# Reading a Minibinder's Interface with a PLAT Domain

Our starting design is a 79-residue minibinder that lays two helices across the strands of its target, a PLAT domain-containing protein from Alphaproteobacteria. All structures and binding effects here are computed; none is measured.

Target: MPKLTSARITFQTGDDDKRKESSLDIAVRDKSDQLVARAVDSYGLFDNNTVNGPFDLEILDPVDISRVKMGGSLVLSWTPWAGGIGNTDEWHFSLALDLAFADGEHVAIQEDGLRLTAGQPTLTFGL

Starting design: VVKKSSSSFEGLIRVNRRSFERFKKRKKKKSKKKRERWFKFQFTLLESYIEEAKENGSEEAVEELKELKEELEEFQKKV

This is the structural model for those sequences.
């Protein structure tokens, strides 16, 4: 029964950076909405047009591939920098998620043209 | 009809090929800067995946990922 062995995420920032003061909450959930892997970190500055990562997520529950591939999700939340000058902080990016299993299988996604804003601070992707 | 290797990176390769095909359909709508950024991302990802496949001893996956990278390089010359 092949179980999840690693979860890695890589970002590419477009034309609006991720400030060092903002933080990410990266969660992988199975089809029953149970937390499988997670990372919460600021990761520092992601400057425009840079690639950052891969970042490892902590494996909280090494589930079988069938629990994730059928109805699992990636939930990406961002706490923007709450500076005093108009809260217009945005981060424009692409991402790639790579979930590896003990038998060498992978569940992966790649998404382009993403935005996180104060008004929409969470994105969810099906796996 | 028989699936080759259960230790292959087939799911990962499929996702990256899908991203490549999607890009081919939309490349004319993107600025030169956005196209260059996309290629940079793809090469960075493929290099990382190739390294992961090498660490796992998955030589077939290494060769498939390298082939995909070569396809990307050839396509990059055309755009």
């Amino acid at each position: 029964m092949p179980k999840l062995t690693s979860a890695r995420i890589t970002f590419q920032t477009g034309d609006d950076d991720k400030r060092k003061e903002s933080s990410l909450d990266i969660a992988v959930r199975d089809k029953s909405d149970q937390l499988v892997a997670r990372a919460v970190d600021s990761y520092g500055l992601f400057d425009n047009n840079t690639v950052n990562g891969p970042f490892d997520l902590e494996i909280l529950d090494p589930v079988d591939i069938s629990r994730v591939k059928m109805g699992g999700s990636l939930v990406l939340s961002w706490t923007p920098w709450a500076g005093g000058i108009g809260n217009t902080d945005e981060w424009h990016f692409s991402l790639a998620l790579d979930l590896a299993f003990a038998d060498g299988e992978h569940v992966a996604i790649q998404e382009d043209g993403l935005r996180l804003t104060a008004g929409q601070p969470t994105l969810t992707f099906g796996l | 009809v028989v699936k080759k290797s259960s230790s292959s990176f087939e799911g990962l390769i499929r996702v990256n090929r899908r991203s490549f095909e999607r890009f081919k359909k939309r490349k004319k709508k993107k600025s030169k800067k956005k196209r260059e950024r996309w290629f940079k991302f793809q090469f960075t990802l493929l290099e990382s995946y190739i390294e992961e496949a090498k660490e796992n001893g998955s030589e077939e996956a290494v060769e498939e990922l390298k082939e995909l990278k070569e396809e990307l390089e050839e396509f990059q010359k055309k755009v």

The binder's first helix covers target His106, Ala108 and Gln110. Its second sets Phe41 among target Thr10, Phe11, Gln12, Val51, Ser94 and Leu95.

Swaps are always in the binder, and the partners they touch belong to the target. Each variant is built from the reference, the best design so far, and its swaps carry forward only if it does better.

## 1. Positions 19, 42, 48

Q: Suppose we swap serine 19 to histidine, glutamine 42 to tyrosine and serine 48 to alanine. The first two hydrogen-bond to Gln110; Ser48 grazes Pro54. Is that an upgrade?

A: No, a large predicted downgrade. The binder shifts, with His19 against Ala108 and Gln110, Ala48 against Pro54, and Tyr42 without a steady partner. Losing both hydrogen bonds may be the cost.

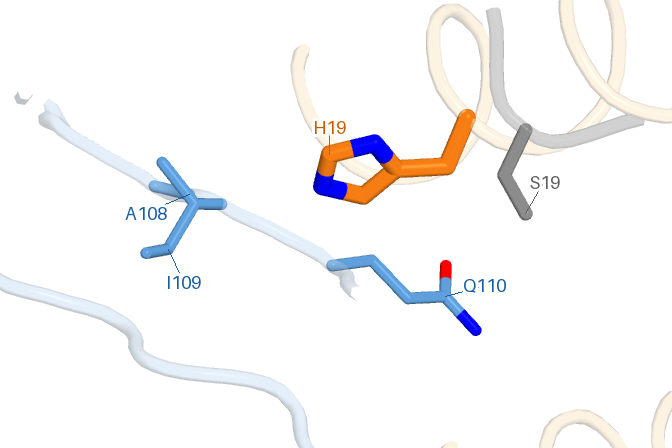
Serine 19 to histidine near target Ala108 and Gln110, with the old side chain gray, the new orange and the target blue. Throughout, dashed lines are the polar contacts of just the one model drawn; the text counts only contacts that most of the models share.

## 2. Positions 12, 15, 38, 52

Q: Leu12 touches Asp98 and His106, Val15 touches Ala108 and Ile109, Trp38 skims Gln12, and Glu52 lies near Asp98. Does swapping leucine 12 to asparagine, valine 15 to serine, tryptophan 38 to asparagine and glutamate 52 to isoleucine reduce the hold?

A: Yes, the predicted hold drops sharply. No reliable pose emerges, perhaps because the first helix loses two nonpolar contacts.

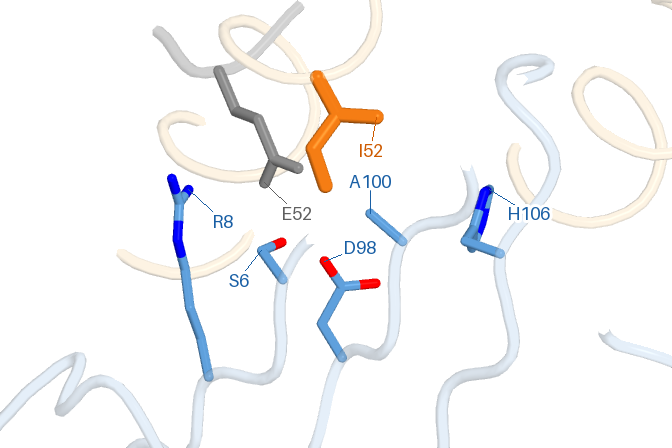
Glutamate 52 to isoleucine near target Arg8 and Asp98.

## 3. Positions 8, 40, 44, 62

Q: Take serine 8 to glycine, lysine 40 to glutamine, threonine 44 to phenylalanine and valine 62 to alanine. Ser8 brushes Glu105, Lys40 bonds to Asn49's backbone, Lys40 and Thr44 touch Val51, and Val62 has no partner. Would this outcompete the reference?

A: Plausibly not; they look evenly matched in prediction. Gly8 makes a backbone bond with Glu105, Gln40 bonds to Gln12, and Phe44 covers Thr10, Val51, Gly53 and Pro54, while binder Leu12 leaves Asp98. New contacts need not bring a net gain.

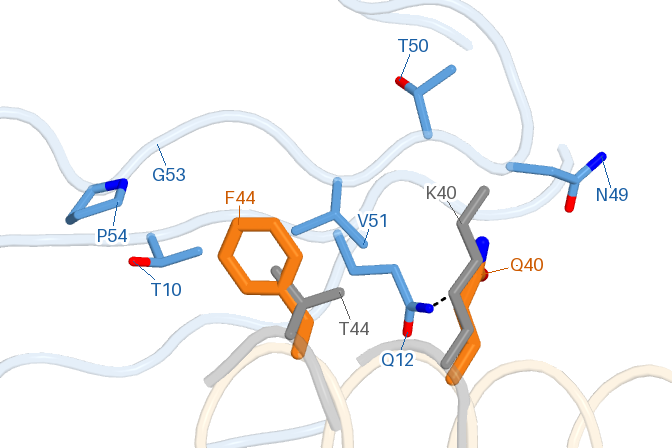
Threonine 44 to phenylalanine and lysine 40 to glutamine around target Val51.

## 4. Positions 37, 40, 42, 49

Q: Arg37 pairs with Asp15, Lys40 bonds to Asn49, Gln42 bonds to Gln110, and Tyr49 rests on Asp98. With arginine 37 to glutamine, lysine 40 to glutamine, glutamine 42 to asparagine and tyrosine 49 to glycine, is binding weaker or stronger?

A: Much weaker, the prediction says, with no dependable placement. Glycine removes a ring and may also loosen the helix.

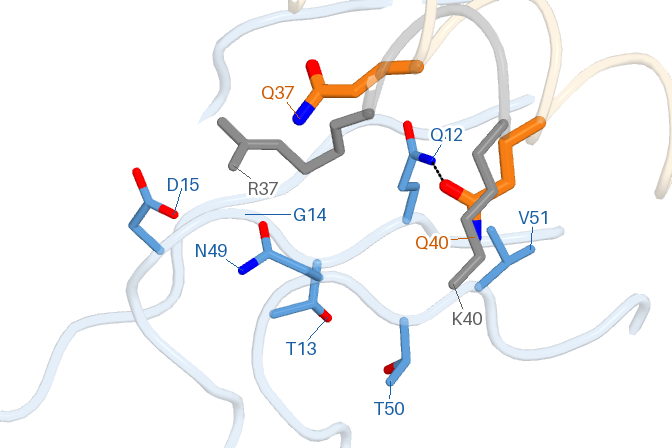
Arginine 37 and lysine 40, each to glutamine, near target Gln12 and Asn49.

## 5. Positions 12, 16, 49

Q: Leu12 and Tyr49 touch Asp98, and Asn16 bonds to Gln110. Do leucine 12 to phenylalanine, asparagine 16 to lysine and tyrosine 49 to phenylalanine gain or lose affinity?

A: They lose much predicted affinity. Lys16 and Phe49 keep those partners, but Phe12 moves to Ala108 and binder Ser19 and Thr44 lose their contacts. Extra bulk may disturb the fit.

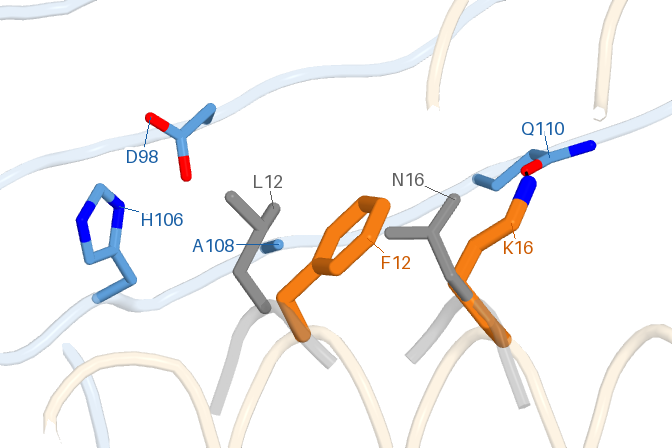
Leucine 12 to phenylalanine and asparagine 16 to lysine near target Ala108 and Gln110.

## 6. Positions 12, 16, 52

Q: Leu12 and Glu52 neighbor Asp98, while Asn16 holds Gln110. Would leucine 12 to lysine, asparagine 16 to arginine and glutamate 52 to leucine be an upgrade?

A: No, a steep computed downgrade, with the pose uncertain. Long, charged side chains may fit poorly beneath the first helix.

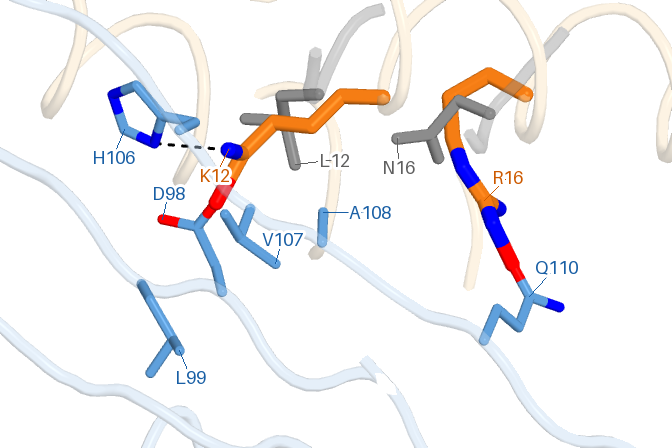
Leucine 12 to lysine and asparagine 16 to arginine near target His106 and Gln110.

## 7. Positions 8, 37, 52

Q: Ser8 grazes Glu105, Arg37 engages Gln12, Gly14, Asp15 and Asn49, and Glu52 faces Asp98. Do serine 8 to glycine, arginine 37 to aspartate and glutamate 52 to aspartate loosen the hold?

A: Yes, the modelled hold is reduced. Asp37 keeps only a backbone bond to Gln12, and target Asp15 probably repels its negative charge.

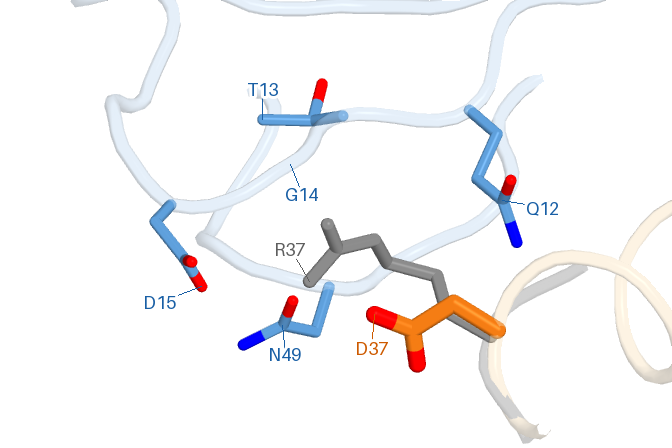
Arginine 37 to aspartate near target Asp15 and Asn49.

## 8. Positions 37, 41, 48, 52

Q: Consider arginine 37 to valine, phenylalanine 41 to leucine, serine 48 to valine and glutamate 52 to alanine. The originals sit by Asp15, Leu95, Pro54 and Asp98, respectively. Would this outcompete the reference?

A: No, it is expected to lose badly. Its placement is unresolved, but leucine plausibly cannot cover the ring's broad footprint.

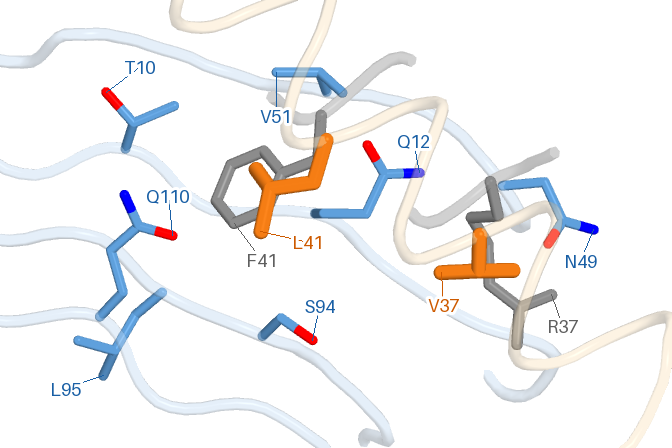
Phenylalanine 41 to leucine and arginine 37 to valine near target Gln12 and Leu95.

## 9. Positions 9, 19, 37, 42

Q: Phe9 touches His106, Arg37 pairs with Asp15, and Ser19 and Gln42 hold Gln110. Is binding weaker or stronger with phenylalanine 9 to asparagine, serine 19 to tyrosine, arginine 37 to aspartate and glutamine 42 to threonine?

A: Far weaker, as modelled, and without a trustworthy pose. Disturbed bonds to Gln110 and repulsion from Asp15 could both contribute.

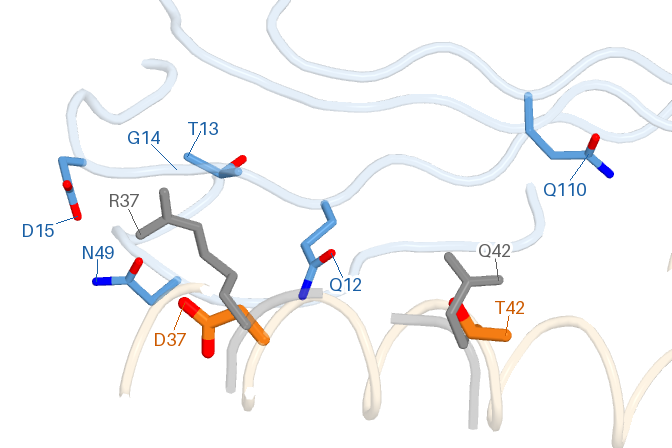
Arginine 37 to aspartate and glutamine 42 to threonine near target Asp15 and Gln110.

## 10. Positions 7, 45, 49

Q: Ser7 has no steady partner, Leu45 covers Thr10 and Ala96, and Tyr49 meets Asp98. What happens to affinity with serine 7 to alanine, leucine 45 to lysine and tyrosine 49 to leucine?

A: Predicted affinity falls heavily. No clear arrangement appears; burying lysine's charge against Ala96 is one likely problem.

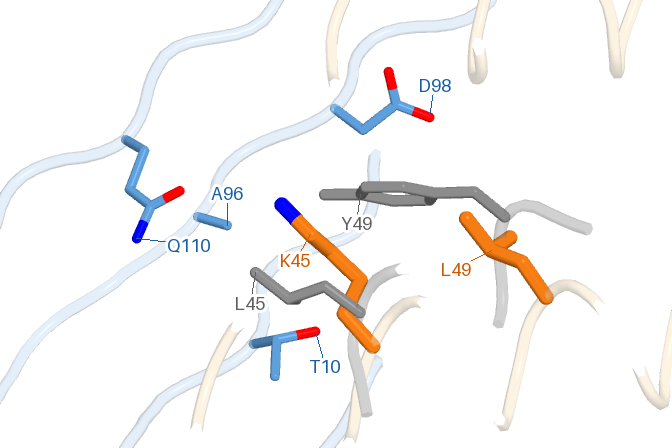
Leucine 45 to lysine and tyrosine 49 to leucine near target Ala96 and Asp98.

## 11. Positions 19, 38, 45, 52

Q: Suppose we swap serine 19, tryptophan 38 and leucine 45 each to phenylalanine, plus glutamate 52 to aspartate. They currently neighbor Gln110, Gln12, Ala96 and Asp98, respectively. An upgrade?

A: No, a major predicted downgrade. The binder finds no convincing seat, possibly because rings at 19 and 45 crowd the interface.

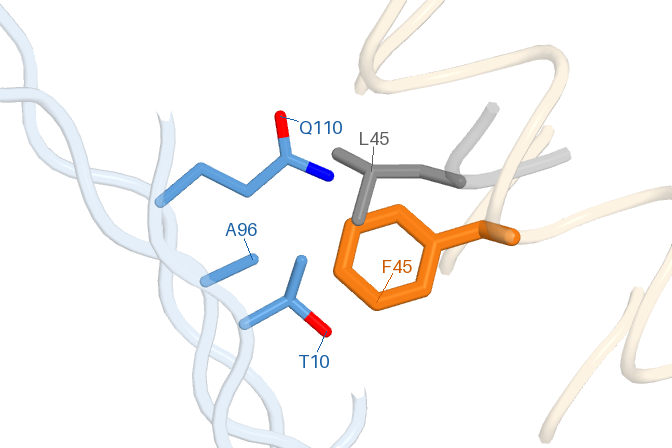
Leucine 45 to phenylalanine near target Thr10 and Ala96.

## 12. Positions 9, 15, 37, 41

Q: Phe9 touches His106, Val15 meets Ala108, Arg37 reaches Asp15, and Phe41 spans the strands. Do phenylalanine 9 to valine, valine 15 to alanine, arginine 37 to lysine and phenylalanine 41 to methionine reduce the hold?

A: Yes, greatly, by prediction. Lys37 keeps the salt bridge, but Val9 scarcely reaches His106, and Met41 misses Phe11 and Ser94. Thinner packing is a plausible cause.

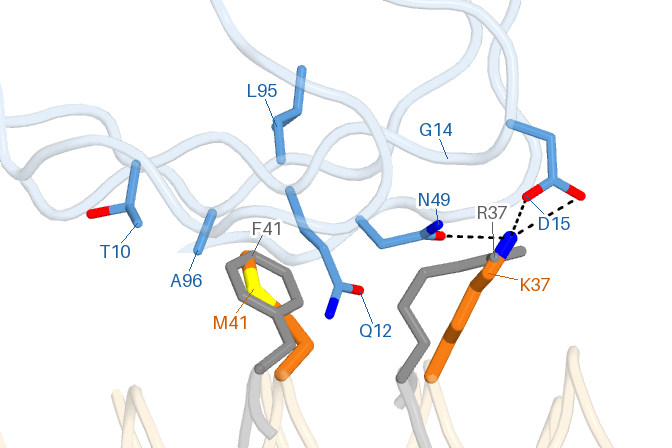
Phenylalanine 41 to methionine and arginine 37 to lysine near target Thr10 and Asp15.

## 13. Positions 9, 12, 19, 41

Q: Phe9 and Leu12 share His106, Ser19 holds Gln110, and Phe41 covers Val51 and Leu95. Would phenylalanine 9 to glutamate, leucine 12 to lysine, serine 19 to asparagine and phenylalanine 41 to histidine beat the reference?

A: No, the variant is predicted to lose by far. Its contacts are uncertain, but making three nonpolar positions polar probably removes much of the drive to associate.

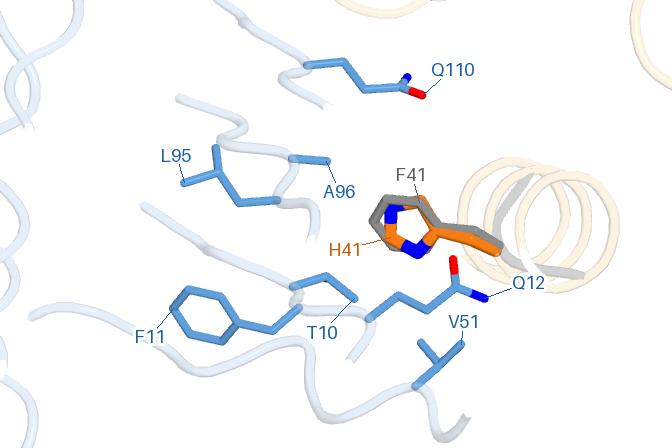
Phenylalanine 41 to histidine, overlaid on the reference pose, near target Val51 and Leu95.

## 14. Positions 7, 12, 19, 52

Q: Take serine 7 to threonine, leucine 12 to phenylalanine, serine 19 to methionine and glutamate 52 to aspartate. Ser7 is free, Leu12 and Glu52 adjoin Asp98, and Ser19 bonds to Gln110. Weaker or stronger?

A: Much weaker, computationally, although Asp52 gains a salt bridge to Arg8. Phe12 touches His106, which binder Phe9 leaves, and Met19 meets Gln110 without a hydrogen bond. The first helix may fit less well.

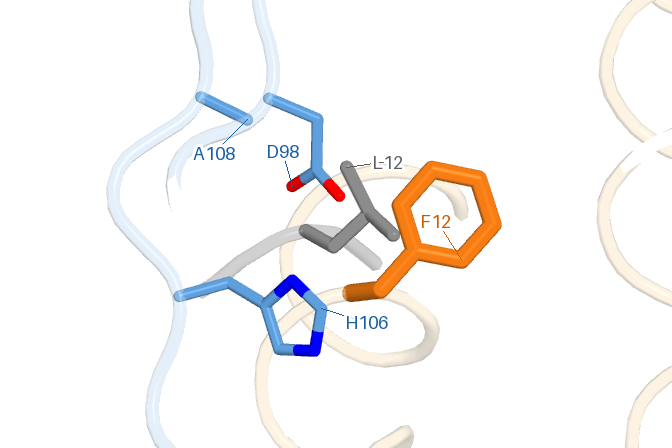
Leucine 12 to phenylalanine near target Asp98 and His106.

## 15. Positions 40, 44, 52

Q: Lys40 bonds to Asn49's backbone, Thr44 rests on Val51, and Glu52 faces Asp98. Do lysine 40 to glutamine, threonine 44 to histidine and glutamate 52 to aspartate gain or lose affinity?

A: They gain predicted affinity, and all three enter the new reference. Gln40 bonds to Gln12 and His44 to Gly53's backbone, both still touching Val51. Asp52 pairs with Arg8, though it remains near Asp98. Adding polar bonds while preserving the packing probably helps, but no single swap can claim the credit.

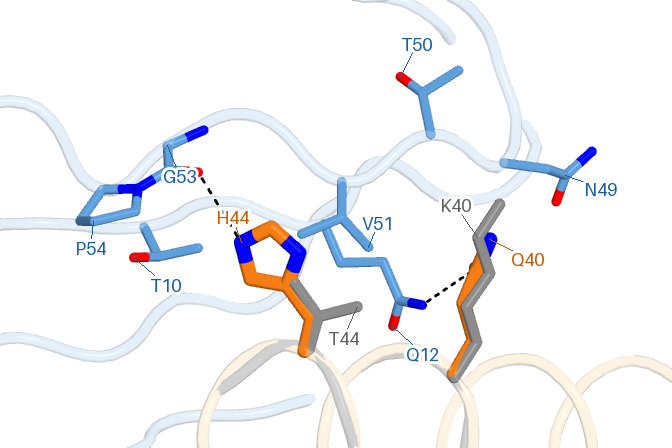
Lysine 40 to glutamine and threonine 44 to histidine near target Gln12, Val51 and Gly53.

## 16. Positions 37, 40, 41, 49

Q: Arg37 pairs with Asp15, Gln40 and Phe41 share Gln12 and Val51, and Tyr49 touches Asp98. Would arginine 37 to lysine, glutamine 40 to methionine, phenylalanine 41 to tyrosine and tyrosine 49 to phenylalanine be an upgrade?

A: No, a severe modelled downgrade, with no settled pose. The snug site around position 41 may lack room for a hydroxyl.

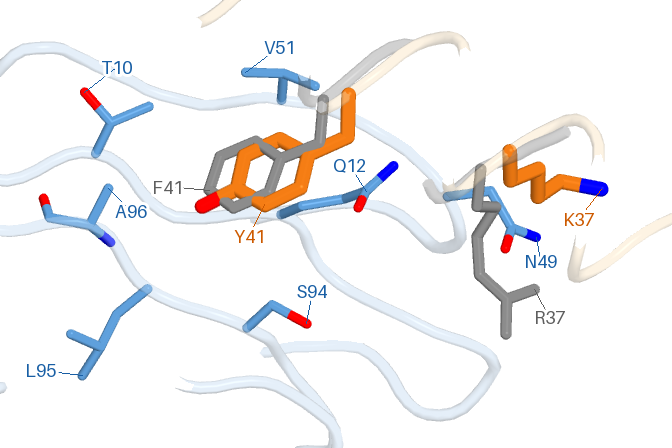
Phenylalanine 41 to tyrosine and arginine 37 to lysine near target Gln12 and Ser94.

## 17. Positions 15, 37, 40, 45

Q: Val15 and Leu45 both touch Gln110, while Arg37 and Gln40 bond to Gln12. Do valine 15 to leucine, arginine 37 to histidine, glutamine 40 to alanine and leucine 45 to tyrosine weaken the hold?

A: Yes, the expected hold is far poorer. The binder cannot be placed reliably; larger residues at 15 and 45 may wedge the surfaces apart.

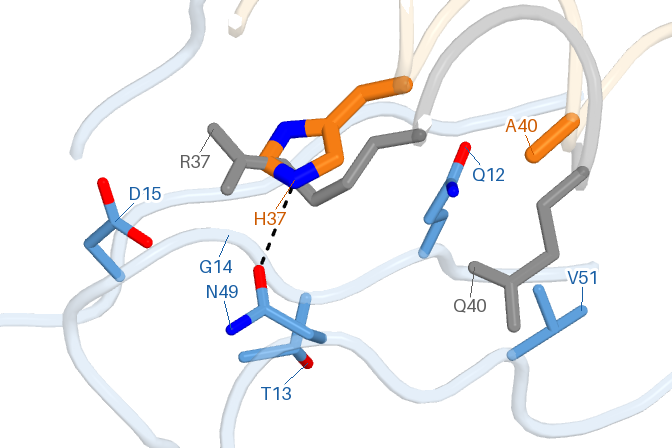
Arginine 37 to histidine and glutamine 40 to alanine near target Gln12 and Asn49.

## 18. Positions 4, 33, 37, 48

Q: Lys4 has no partner, Lys33 and Arg37 form salt bridges with Asp15, and Ser48 grazes Pro54. Would lysine 4 to arginine, lysine 33 to glutamine, arginine 37 to asparagine and serine 48 to threonine outcompete the reference?

A: Yes, it is predicted to, and this variant becomes the reference. Both salt bridges go, yet Gln33 leans on Asn49, Asn37 touches Gln12 and bonds to Asn49, Thr48 meets Pro54, and Phe41 gains Ala96. Closer packing may outweigh the lost charge pairs.

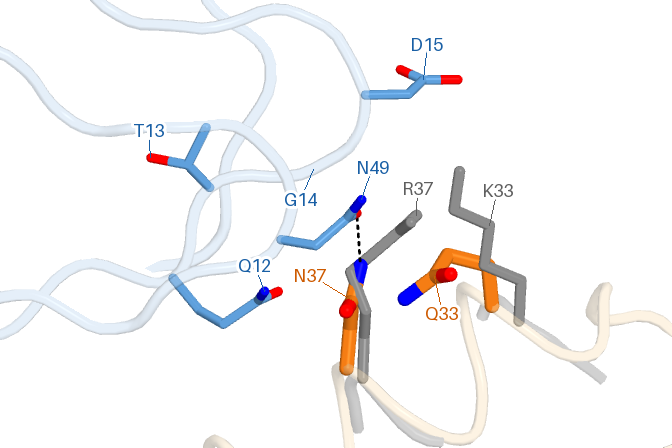
Arginine 37 to asparagine and lysine 33 to glutamine near target Asp15 and Asn49.

## What this target wants

Variant 18, which also carries the swaps of variant 15, is the overall best and is predicted to bind better than the start.

Final design: VVKRSSSSFEGLIRVNRRSFERFKKRKKKKSKQKRENWFQFQFHLLETYIEDAKENGSEEAVEELKELKEELEEFQKKV

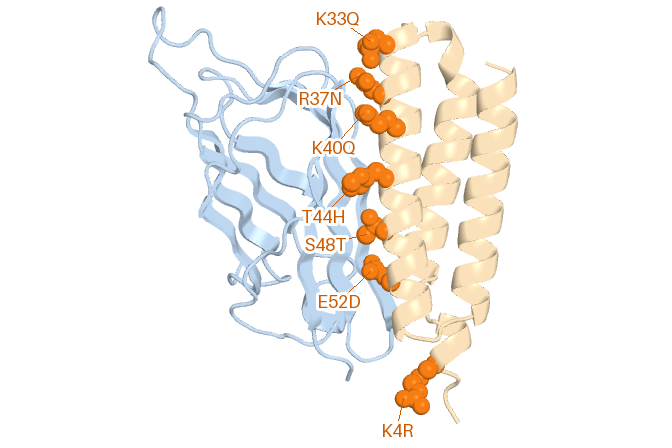
The final complex, with the target pale blue, the binder pale orange and side chains that differ from the start as orange spheres.

Because swaps come in groups, each preference is an inference. The predictions favor keeping the binder's packing residues: Phe41 across the strands, Leu45 on Thr10 and Ala96, Phe9 and Leu12 on His106, Val15 on Ala108 and Ile109, and Tyr49 on Asp98. They also favor Asn16, Ser19 and Gln42 as hydrogen-bond partners for target Gln110. Every variant that alters any of these fares far worse.

The room for improvement appears along the second helix. There the predictions favor neutral amides at 33, 37 and 40, histidine at 44 for Gly53's backbone, threonine at 48 against Pro54, and aspartate at 52 for Arg8. Salt bridges to target Asp15 look dispensable. What they disfavor is a negative charge at 37, added charge or bulk at the packing positions, and any of the tested replacements for Phe41.